Two arginines of a small antibody fragment converge on a single glutamate in the groove between two helices. The glutamate belongs to an Hpt domain-containing protein from the bacterium Tranquillimonas rosea; Hpt domains are helical modules that relay phosphate groups in bacterial signalling. The fragment is a nanobody, and the two chains are these:

Target: MNRASSQAQFDGQVSAIRDQFLAGLPDRILEMEALCVALRRAPDRGRIDQLGMHLHKIAGIAGSLGYARLGETARRADATVSQAPAEASAAALWHEIEAQVEQCLDDMEDALDALDRSA

Starting nanobody: QVQLVESGGALVQPGGSLRLSCAASGFTISRKAVRWYRQAPGKEREWVAGMMGFTGSTSYEDSVKGRFTISRDDARNTVYLQMNSLKPEDTAVYYCNVGRESGYWGQGTQVTVSS

Predicted starting complex, target first:
């Protein structure tokens, strides 16, 4: 097996995964922003869990694509949500993760802005 | 220079309709997430709706779902907010935005819903 050929295939797969991640960011940002607006008005566990699903997906891939801060921030917020007991106060959970979710949103927007400048 | 200019605000009666415009210059609006915010007197600015460029994906704050529709005209580099079934609590200055809070904002357009 040719090592140079295997490396080229791996690099192409990472690039394709990154492009797909970036293409999905616009929808992810808007969905998460809508959840944040609703949570600021009235924290509820269902919407926190929906944010958690977004955070989990971001945490699973962003770091390996070169978005280290986004990945780490998402990981910490995801851990808070996923480890919370079922009876945890929704208001307390939201208060704990709100700043981290906002940082993720800013970092995702920055990633889209960087893509526009490089095009 | 990035610039956003809102227009279309007016005084309307409850139940009425308005269409707001956000004309963009200095960038291609279909490449950005464009958001509408509103600010009533004495209150914090609040997010209302957003649209992503290429896909046209939209999202709405709960109190405006079914009443407000965001759309885009790429040829005019403009985003619209169609507002139907207007209520007095919709009274506010409406702003469009790109780049989230630290990004670019227009000057705003006043919507007043009063009998």
């Amino acid at each position: 097996m040719n090592r140079a050929s295997s490396q080229a295939q791996f690099d192409g797969q990472v690039s394709a995964i990154r492009d797909q991640f970036l293409a999905g960011l616009p929808d992810r940002i808007l969905e998460m922003e809508a959840l944040c607006v609703a949570l600021r008005r009235a924290p509820d566990r269902g919407r926190i869990d929906q944010l958690g699903m977004h955070l989990h997906k971001i945490a699973g891939i962003a770091g390996s694509l070169g978005y280290a801060r986004l990945g780490e921030t998402a990981r910490r917020a995801d851990a808070t949500v996923s480890q919370a007991p079922a009876e945890a106060s929704a208001a307390a959970l939201w208060h704990e993760i709100e700043a981290q979710v906002e940082q993720c949103l800013d970092d995702m927007e920055d990633a889209l802005d960087a893509l526009d400048r490089s095009a | 220079q990035v610039q956003l200019v809102e227009s279309g605000g007016a005084l309307v009666q409850p139940g009425g309709s308005l269409r707001l415009s956000c004309a963009a210059s200095g960038f291609t609006i279909s490449r950005k997430a464009v958001r509408w915010y509103r600010q009533a007197p004495g209150k914090e600015r609040e997010w209302v709706a957003g649209m992503m460029g290429f896909t046209g994906s939209t999202s709405y704050e709960d109190s405006v779902k079914g009443r407000f529709t965001i759309s885009r005209d790429d040829a005019r580099n403009t985003v619209y907010l169609q507002m139907n079934s207007l209520k007095p609590e919709d009274t506010a200055v409406y702003y469009c935005n790109v780049g989230r809070e630290s990004g670019y904002w227009g000057q705003g357009t006043q919507v007043t819903v009063s009998s």

Residues are counted straight along each chain, not by an antibody numbering scheme. The structures and binding effects described here are all computed, and only experiments could confirm them.

The shared glutamate is the target's Glu33. In the starting model, the binder's Arg35 forms salt bridges with Glu33 and Glu109, while Arg100 reaches Glu33, Glu102 and Asp106 and lies against Leu105. Lys32 pairs with the target's Asp113 and Asp116. Beside this acidic strip is a greasy patch, where the binder's Met52 touches Pro26 and Leu30 and Trp47 touches Ala34 and Val37. At the edge, the binder's Glu61 and Asp62 pair with the target's Arg41 and Arg47. The site therefore offers acid, grease and a little base, side by side.

## Variant 1: positions 31, 59 and 100

This variant put leucine in place of Arg31, threonine in place of Ser59 and glutamine in place of Arg100. Arg31 had rested against the target's Asp116 and Ser59 against Leu30, while Arg100 held its three acidic partners. The predicted effect was strongly negative, so the starting nanobody remained the working design. The model gave no reliable placement for the new side chains. A likely factor is charge: leucine and glutamine removed two positive charges facing an acidic surface.

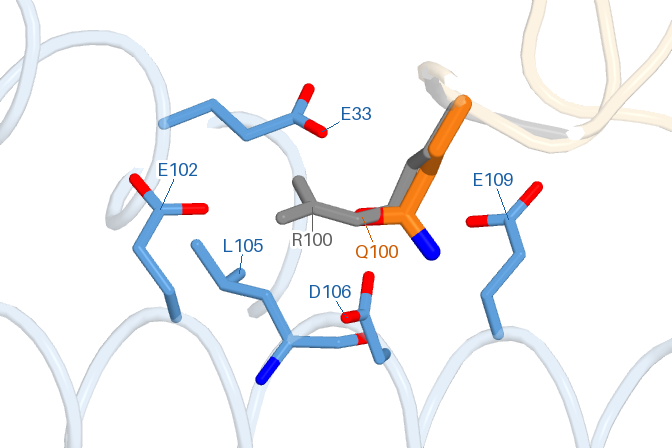
Glutamine (orange) in place of Arg100 (gray), laid onto the earlier design's pose, with the target's Glu33, Glu102, Leu105, Asp106 and Glu109 in blue. In every panel, a dashed line is a polar contact in that particular model; the discussion ignores those that don't recur across predictions.

## Variant 2: positions 32, 50 and 59

Here tyrosine stood in place of Lys32, leucine in place of Gly50 and valine in place of Ser59. Lys32 had bridged the target's Asp113 and Asp116, Gly50 made only slight contact with Leu30, and Ser59 sat against that same leucine. The variant is expected to be a much weaker binder, and the working design did not change. Its interface could not be modelled with confidence. Tyrosine carries no positive charge to offer the two aspartates, which may be part of the problem, though the three substitutions were never separated.

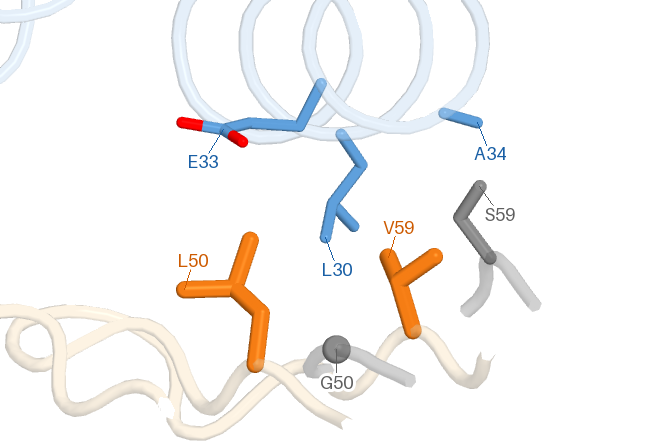
Valine in place of Ser59 and leucine in place of Gly50, near the target's Leu30, Glu33 and Ala34.

## Variant 3: positions 31, 35 and 50

Threonine replaced Arg31, lysine replaced Arg35 and isoleucine replaced Gly50. Before the change, Arg31 touched the target's Asp116, Arg35 bridged Glu33 and Glu109, and Gly50 lay close to Leu30. Predicted affinity decreased sharply, and the starting nanobody was kept. No dependable contacts emerged for the new residues. Isoleucine is far bulkier than glycine, so crowding beside Leu30 is one plausible cause among the three changes.

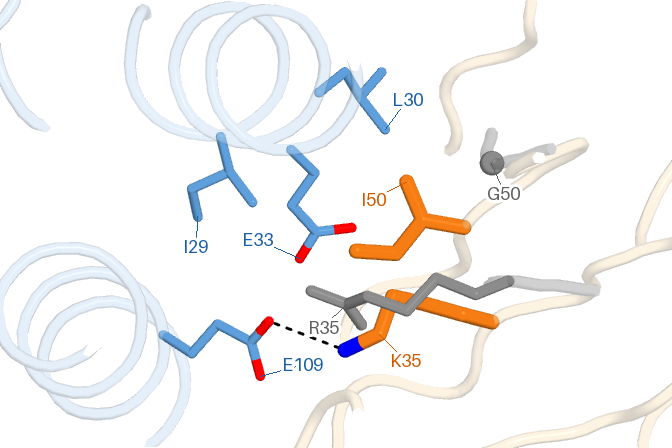
Lysine in place of Arg35 and isoleucine in place of Gly50, with the target's Ile29, Leu30, Glu33 and Glu109.

## Variant 4: positions 57, 99 and 100

This variant carried arginine in place of Ser57, glutamic acid in place of Gly99 and lysine in place of Arg100. Ser57 had hydrogen-bonded to the target's Asp27, Gly99 had grazed Glu109, and Arg100 had spanned Glu33, Glu102 and Asp106. The substitutions are expected to reduce affinity by a wide margin, so none was carried forward. The modelled binding arrangement was too uncertain to read. One probable contributor is the new glutamic acid, which brings negative charge to a region already rich in it.

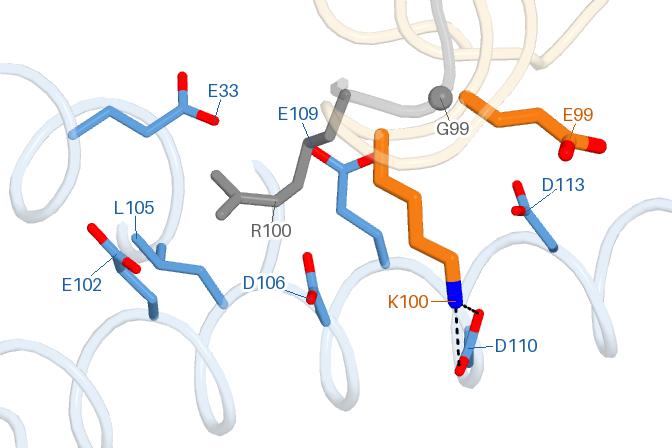
Lysine in place of Arg100 and glutamic acid in place of Gly99, with the target's Glu33, Glu102, Leu105, Asp106, Glu109, Asp110 and Asp113.

## Variant 5: positions 57, 99 and 100

The same three positions changed again, this time to alanine in place of Ser57 and phenylalanine in place of both Gly99 and Arg100. The old contacts were those just described, since the working design was still the starting one. The variant is predicted to bind less well, a clear drop but not among the largest, and the working design stood.

This time the model showed where the residues went. The binder shifted: Phe99 settled on the target's Pro26, Ile29 and Leu30, and Phe100 on Ala23, Pro26, Leu112 and Leu115. Ala57 held nothing steadily, and Lys32 lost its bridge to Asp113. The new greasy contacts probably did not repay the lost charge pairs.

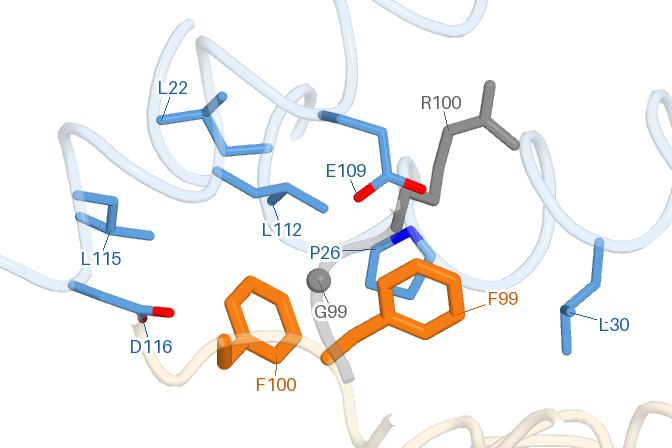
Phenylalanine in place of Arg100 and Gly99, with the old binder laid onto the new pose and the target's Leu22, Pro26, Leu30, Glu109, Leu112, Leu115 and Asp116.

## Variant 6: positions 31 and 35

Histidine took the place of Arg31, next to the target's Asp116, and lysine took the place of Arg35, the partner of Glu33 and Glu109. The predicted effect was negative, and large, leaving the starting nanobody in place. Again the model was unsure of the interface. Lysine keeps the positive charge at 35, so charge alone is not an obvious explanation; arginine's broader charged group may be better suited to serving two acids at once.

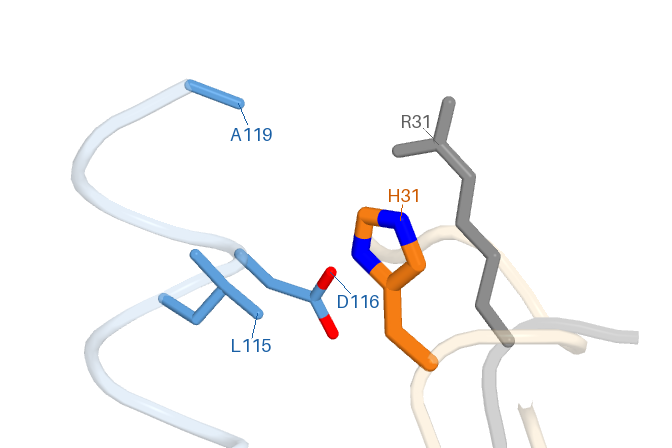
Histidine in place of Arg31, near the target's Leu115, Asp116 and Ala119.

## Variant 7: positions 31, 32 and 33

Three neighbours changed together: tyrosine in place of Arg31, arginine in place of Lys32 and glycine in place of Ala33. Arg31 had lain against the target's Asp116, Lys32 had bridged Asp113 and Asp116, and Ala33 had made slight contact with Glu109. Predicted affinity increased greatly, and all three substitutions entered the working design.

Tyr31 still rested on Asp116, and Arg32 kept a salt bridge with Asp113. Elsewhere, Met52 gained contact with the target's Leu112, and the side chain of Ser59 hydrogen-bonded to the backbone of Leu30. Perhaps the smaller glycine let the loop sit better, but the model does not say which change mattered most.

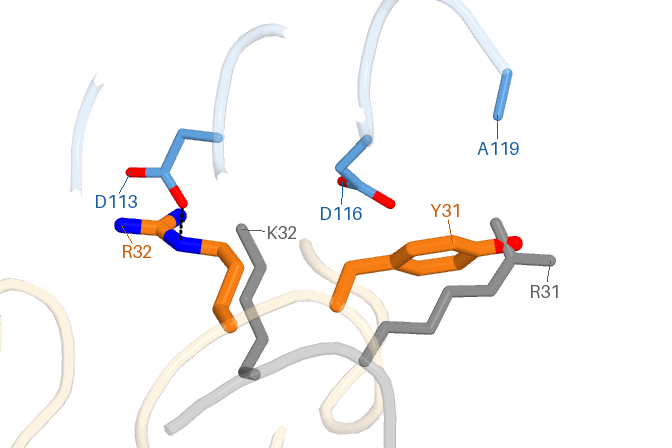
Arginine in place of Lys32 and tyrosine in place of Arg31, with the target's Asp113, Asp116 and Ala119.

## Variant 8: positions 32, 53 and 100

Lysine replaced Arg32, glutamic acid replaced Gly53 and alanine replaced Arg100. In the working design, Arg32 paired with the target's Asp113, Gly53 lightly touched Pro26, and Arg100 still gripped Glu33, Glu102 and Asp106. This variant is expected to be a far weaker binder, so the working design kept its arginines. No trustworthy pose was available for comparison. Alanine is too short and uncharged to replace Arg100's salt bridges, which is a likely part of the loss.

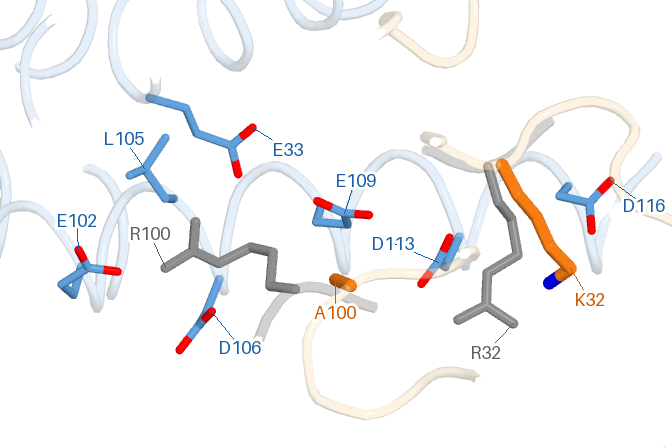
Alanine in place of Arg100 and lysine in place of Arg32, laid onto the earlier design's pose, with the target's Glu33, Glu102, Leu105, Asp106, Glu109, Asp113 and Asp116.

## Variant 9: positions 33 and 57

Aspartic acid came in for Gly33, which sat near the target's Glu109, and threonine for Ser57, which touched Pro26 and hydrogen-bonded to Asp27. The pair is expected to reduce affinity severely, and neither substitution was kept. The model could not fix the interface. An acid at 33 would probably be repelled by Glu109, while threonine retains serine's hydroxyl, so its share of the blame is unclear.

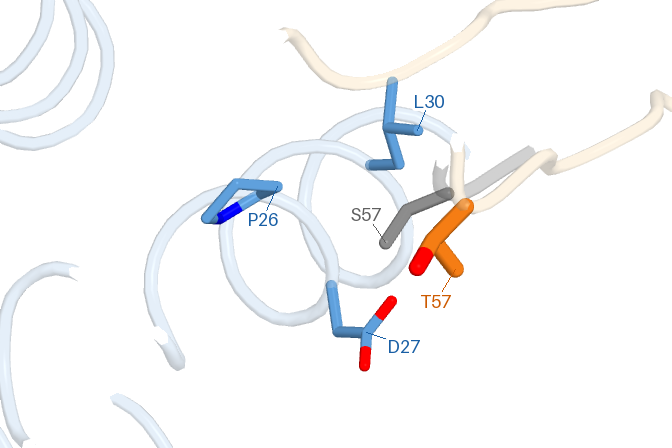
Threonine in place of Ser57, laid onto the earlier design's pose, with the target's Pro26, Asp27 and Leu30.

## Variant 10: positions 32, 51 and 59

Histidine stood in place of Arg32, leucine in place of Met51 and threonine in place of Ser59. Arg32 had its salt bridge with the target's Asp113, Met51 only skimmed Leu30, and Ser59 both touched Leu30 and hydrogen-bonded to its backbone. Predicted affinity decreased by a large amount, and the working design was unchanged.

Here the contacts could be read. His32 hydrogen-bonded to Asp113 and Asp116, and Thr59 still touched Leu30 but without the hydrogen bond. Met52 lost Leu112, although Thr55 gained a hydrogen bond to Asp27. Histidine is usually a weaker positive charge than arginine, which may matter here, but these modest shifts do not fully explain so large a drop.

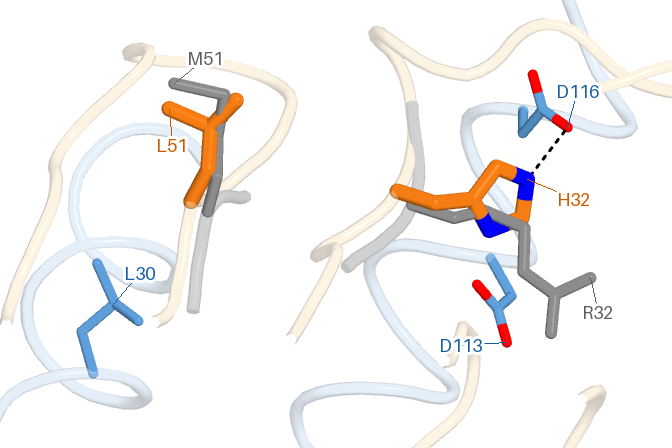
Histidine in place of Arg32 and leucine in place of Met51, with the target's Leu30, Asp113 and Asp116.

## Variant 11: positions 33, 50 and 100

Alanine returned in place of Gly33, phenylalanine replaced Gly50 and serine replaced Arg100. Gly33 and Gly50 made only slight contacts, with the target's Glu109 and Leu30 respectively; Arg100 carried the salt bridges to Glu33, Glu102 and Asp106. The predicted effect was heavily negative, and the working design stayed put. Its interface was not resolved with any certainty. Serine, small and neutral, cannot form those salt bridges, a probable contributor alongside the bulky phenylalanine.

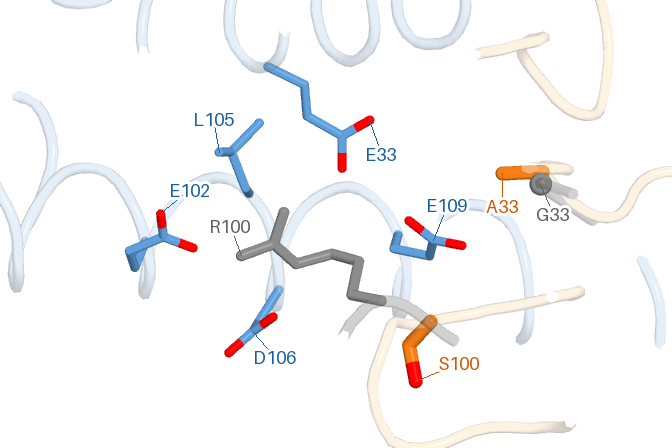
Serine in place of Arg100 and alanine in place of Gly33, laid onto the earlier design's pose, with the target's Glu33, Glu102, Leu105, Asp106 and Glu109.

## Variant 12: positions 35, 57 and 58

This variant had tyrosine in place of Arg35, arginine in place of Ser57 and isoleucine in place of Thr58. Arg35 had bridged the target's Glu33 and Glu109, Ser57 had engaged Pro26 and Asp27, and Thr58 had been only loosely near Leu30. It is expected to be a much weaker binder, and was set aside. The new contacts remained undefined. Tyrosine leaves two glutamates without their positive partner, a reasonable suspect in a combined change.

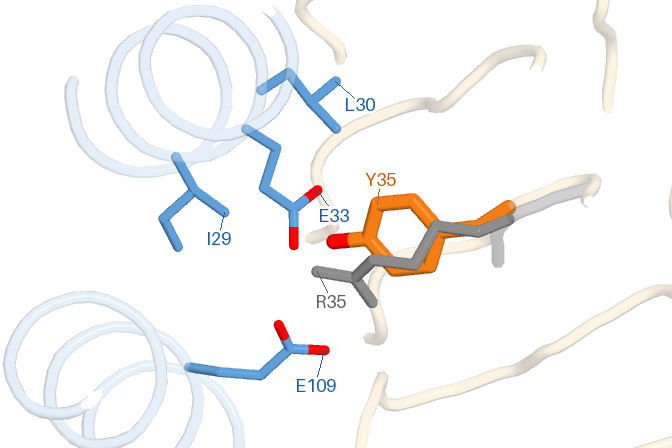
Tyrosine in place of Arg35, laid onto the earlier design's pose, with the target's Ile29, Leu30, Glu33 and Glu109.

## Variant 13: positions 35 and 100

Both central arginines changed: histidine in place of Arg35 and lysine in place of Arg100. Together they had covered the target's Glu33, Glu102, Asp106 and Glu109. Predicted affinity fell steeply, and the arginines stayed. The model again offered no firm pose. Histidine's weaker charge may have cost something at 35, but the two effects cannot be divided.

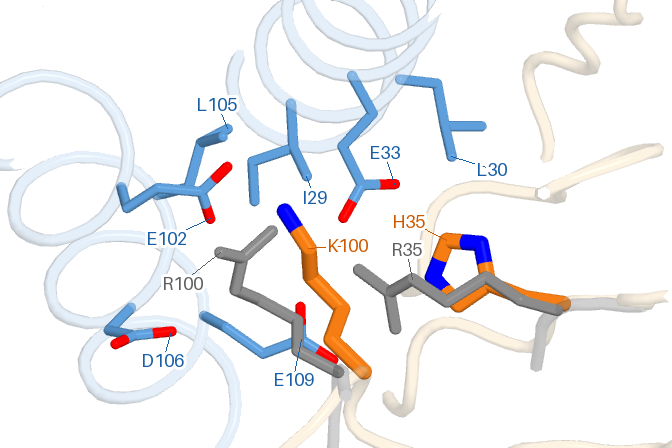
Lysine in place of Arg100 and histidine in place of Arg35, laid onto the earlier design's pose, with the target's Ile29, Leu30, Glu33, Glu102, Leu105, Asp106 and Glu109.

## Variant 14: positions 52 and 54

Tyrosine replaced Met52, which lay on the target's Pro26, Ile29, Leu30 and Leu112, and lysine replaced Phe54, which had no steady contact. The variant is expected to be a stronger binder, by a clear margin, and both substitutions joined the working design.

Tyr52 kept all four greasy contacts and added a hydrogen bond to Glu109, while Lys54 formed a salt bridge with Asp116. Tyrosine's mix of ring and hydroxyl probably suits a spot where grease meets acid. One blemish appeared: the binder's Arg38 came close to the target's Arg41, two like charges.

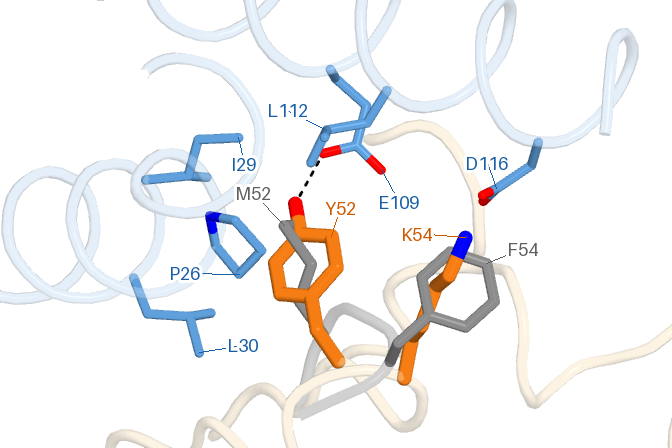
Tyrosine in place of Met52 and lysine in place of Phe54, with the target's Pro26, Ile29, Leu30, Glu109, Leu112 and Asp116.

## Variant 15: positions 32, 34 and 55

Lysine came back in place of Arg32, methionine replaced Val34 and glycine replaced Thr55. Arg32 had paired with the target's Asp113, Val34 had no steady contact, and Thr55 had touched Pro26. The substitutions are expected to enhance affinity, plainly though not dramatically, and all three were carried forward.

Lys32 preserved the salt bridge with Asp113, as its matching charge would suggest. Met34 still touched nothing steadily, Gly55 gave up Pro26, and Trp47 lost Val37. The contacts therefore do not account for the gain.

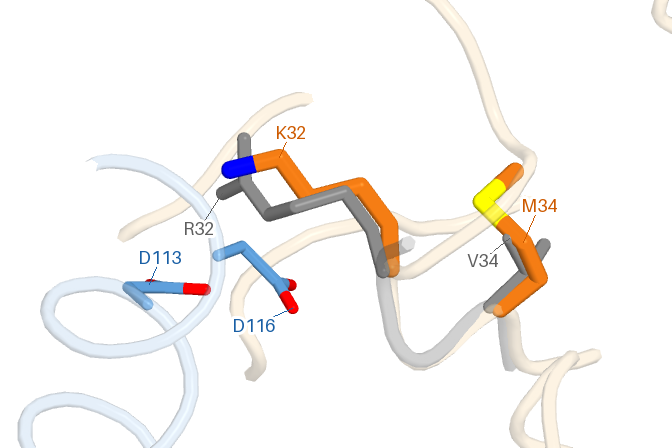
Lysine in place of Arg32 and methionine in place of Val34, with the target's Asp113 and Asp116.

## Variant 16: positions 31 and 52

Phenylalanine took the place of Tyr31, which rested on the target's Asp116, and asparagine the place of Tyr52, which covered Pro26, Ile29, Leu30 and Leu112 and hydrogen-bonded to Glu109. The predicted effect was strongly negative, and both tyrosines remained.

Phe31 made only fleeting contact with Asp116. Asn52 kept Pro26 and gained a hydrogen bond to Asp27, but lost its other partners. Asparagine is smaller and more polar than tyrosine, so lost greasy coverage is a likely reason, even though Lys32 picked up a salt bridge with Asp116.

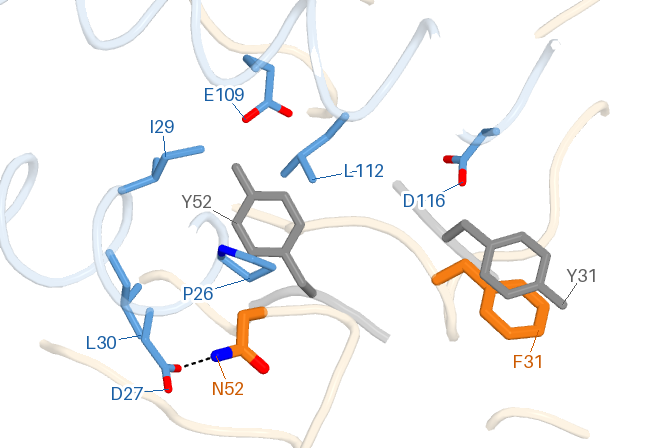
Asparagine in place of Tyr52 and phenylalanine in place of Tyr31, with the target's Pro26, Asp27, Ile29, Leu30, Glu109, Leu112 and Asp116.

## The design that came out ahead

The best design overall was the one set by variant 15, with a predicted affinity far above the start. It differs from the starting nanobody by Tyr31, Gly33, Met34, Tyr52, Lys54 and Gly55; position 32 ended as the lysine it began with.

Final nanobody: QVQLVESGGALVQPGGSLRLSCAASGFTISYKGMRWYRQAPGKEREWVAGMYGKGGSTSYEDSVKGRFTISRDDARNTVYLQMNSLKPEDTAVYYCNVGRESGYWGQGTQVTVSS

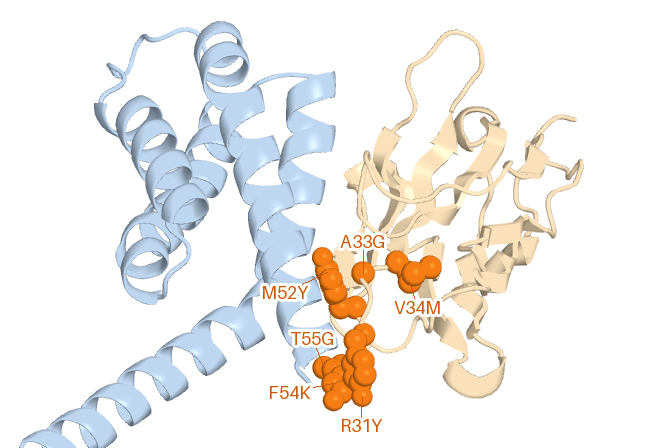
The whole final complex, target in pale blue and binder in pale orange, with the side chains that differ from the start as orange spheres.

## What this target wants from a binder

The predictions favor arginine at binder positions 35 and 100, facing the target's Glu33, Glu102, Asp106 and Glu109. Every replacement tried at either position came with a weaker prediction, lysine included, though always alongside other changes. At position 32, a full positive charge appears to be enough: both lysine and arginine featured in improved designs, while tyrosine and histidine appeared only in weaker ones.

Tyrosine is favored at 52, where it covers Pro26, Ile29, Leu30 and Leu112 and also reaches Glu109. It also looks best at 31, beside Asp116, although it arrived with two other changes. Lysine at 54 came in with Tyr52, and its salt bridge to Asp116 is not among the final design's confident contacts, so its value is less certain.

Serine seems worth keeping at 57 and 59, near Asp27 and Leu30, since no substitution at either was part of an improvement. The same holds for glycine at 50 and 99, where larger residues appeared only in weaker variants. New acids at 33, 53 and 99 fared badly too, in keeping with a largely acidic surface, though none was tested alone. The binder's own acids belong at the edge, where Glu46, Glu61 and Asp62 meet the target's Arg41 and Arg47.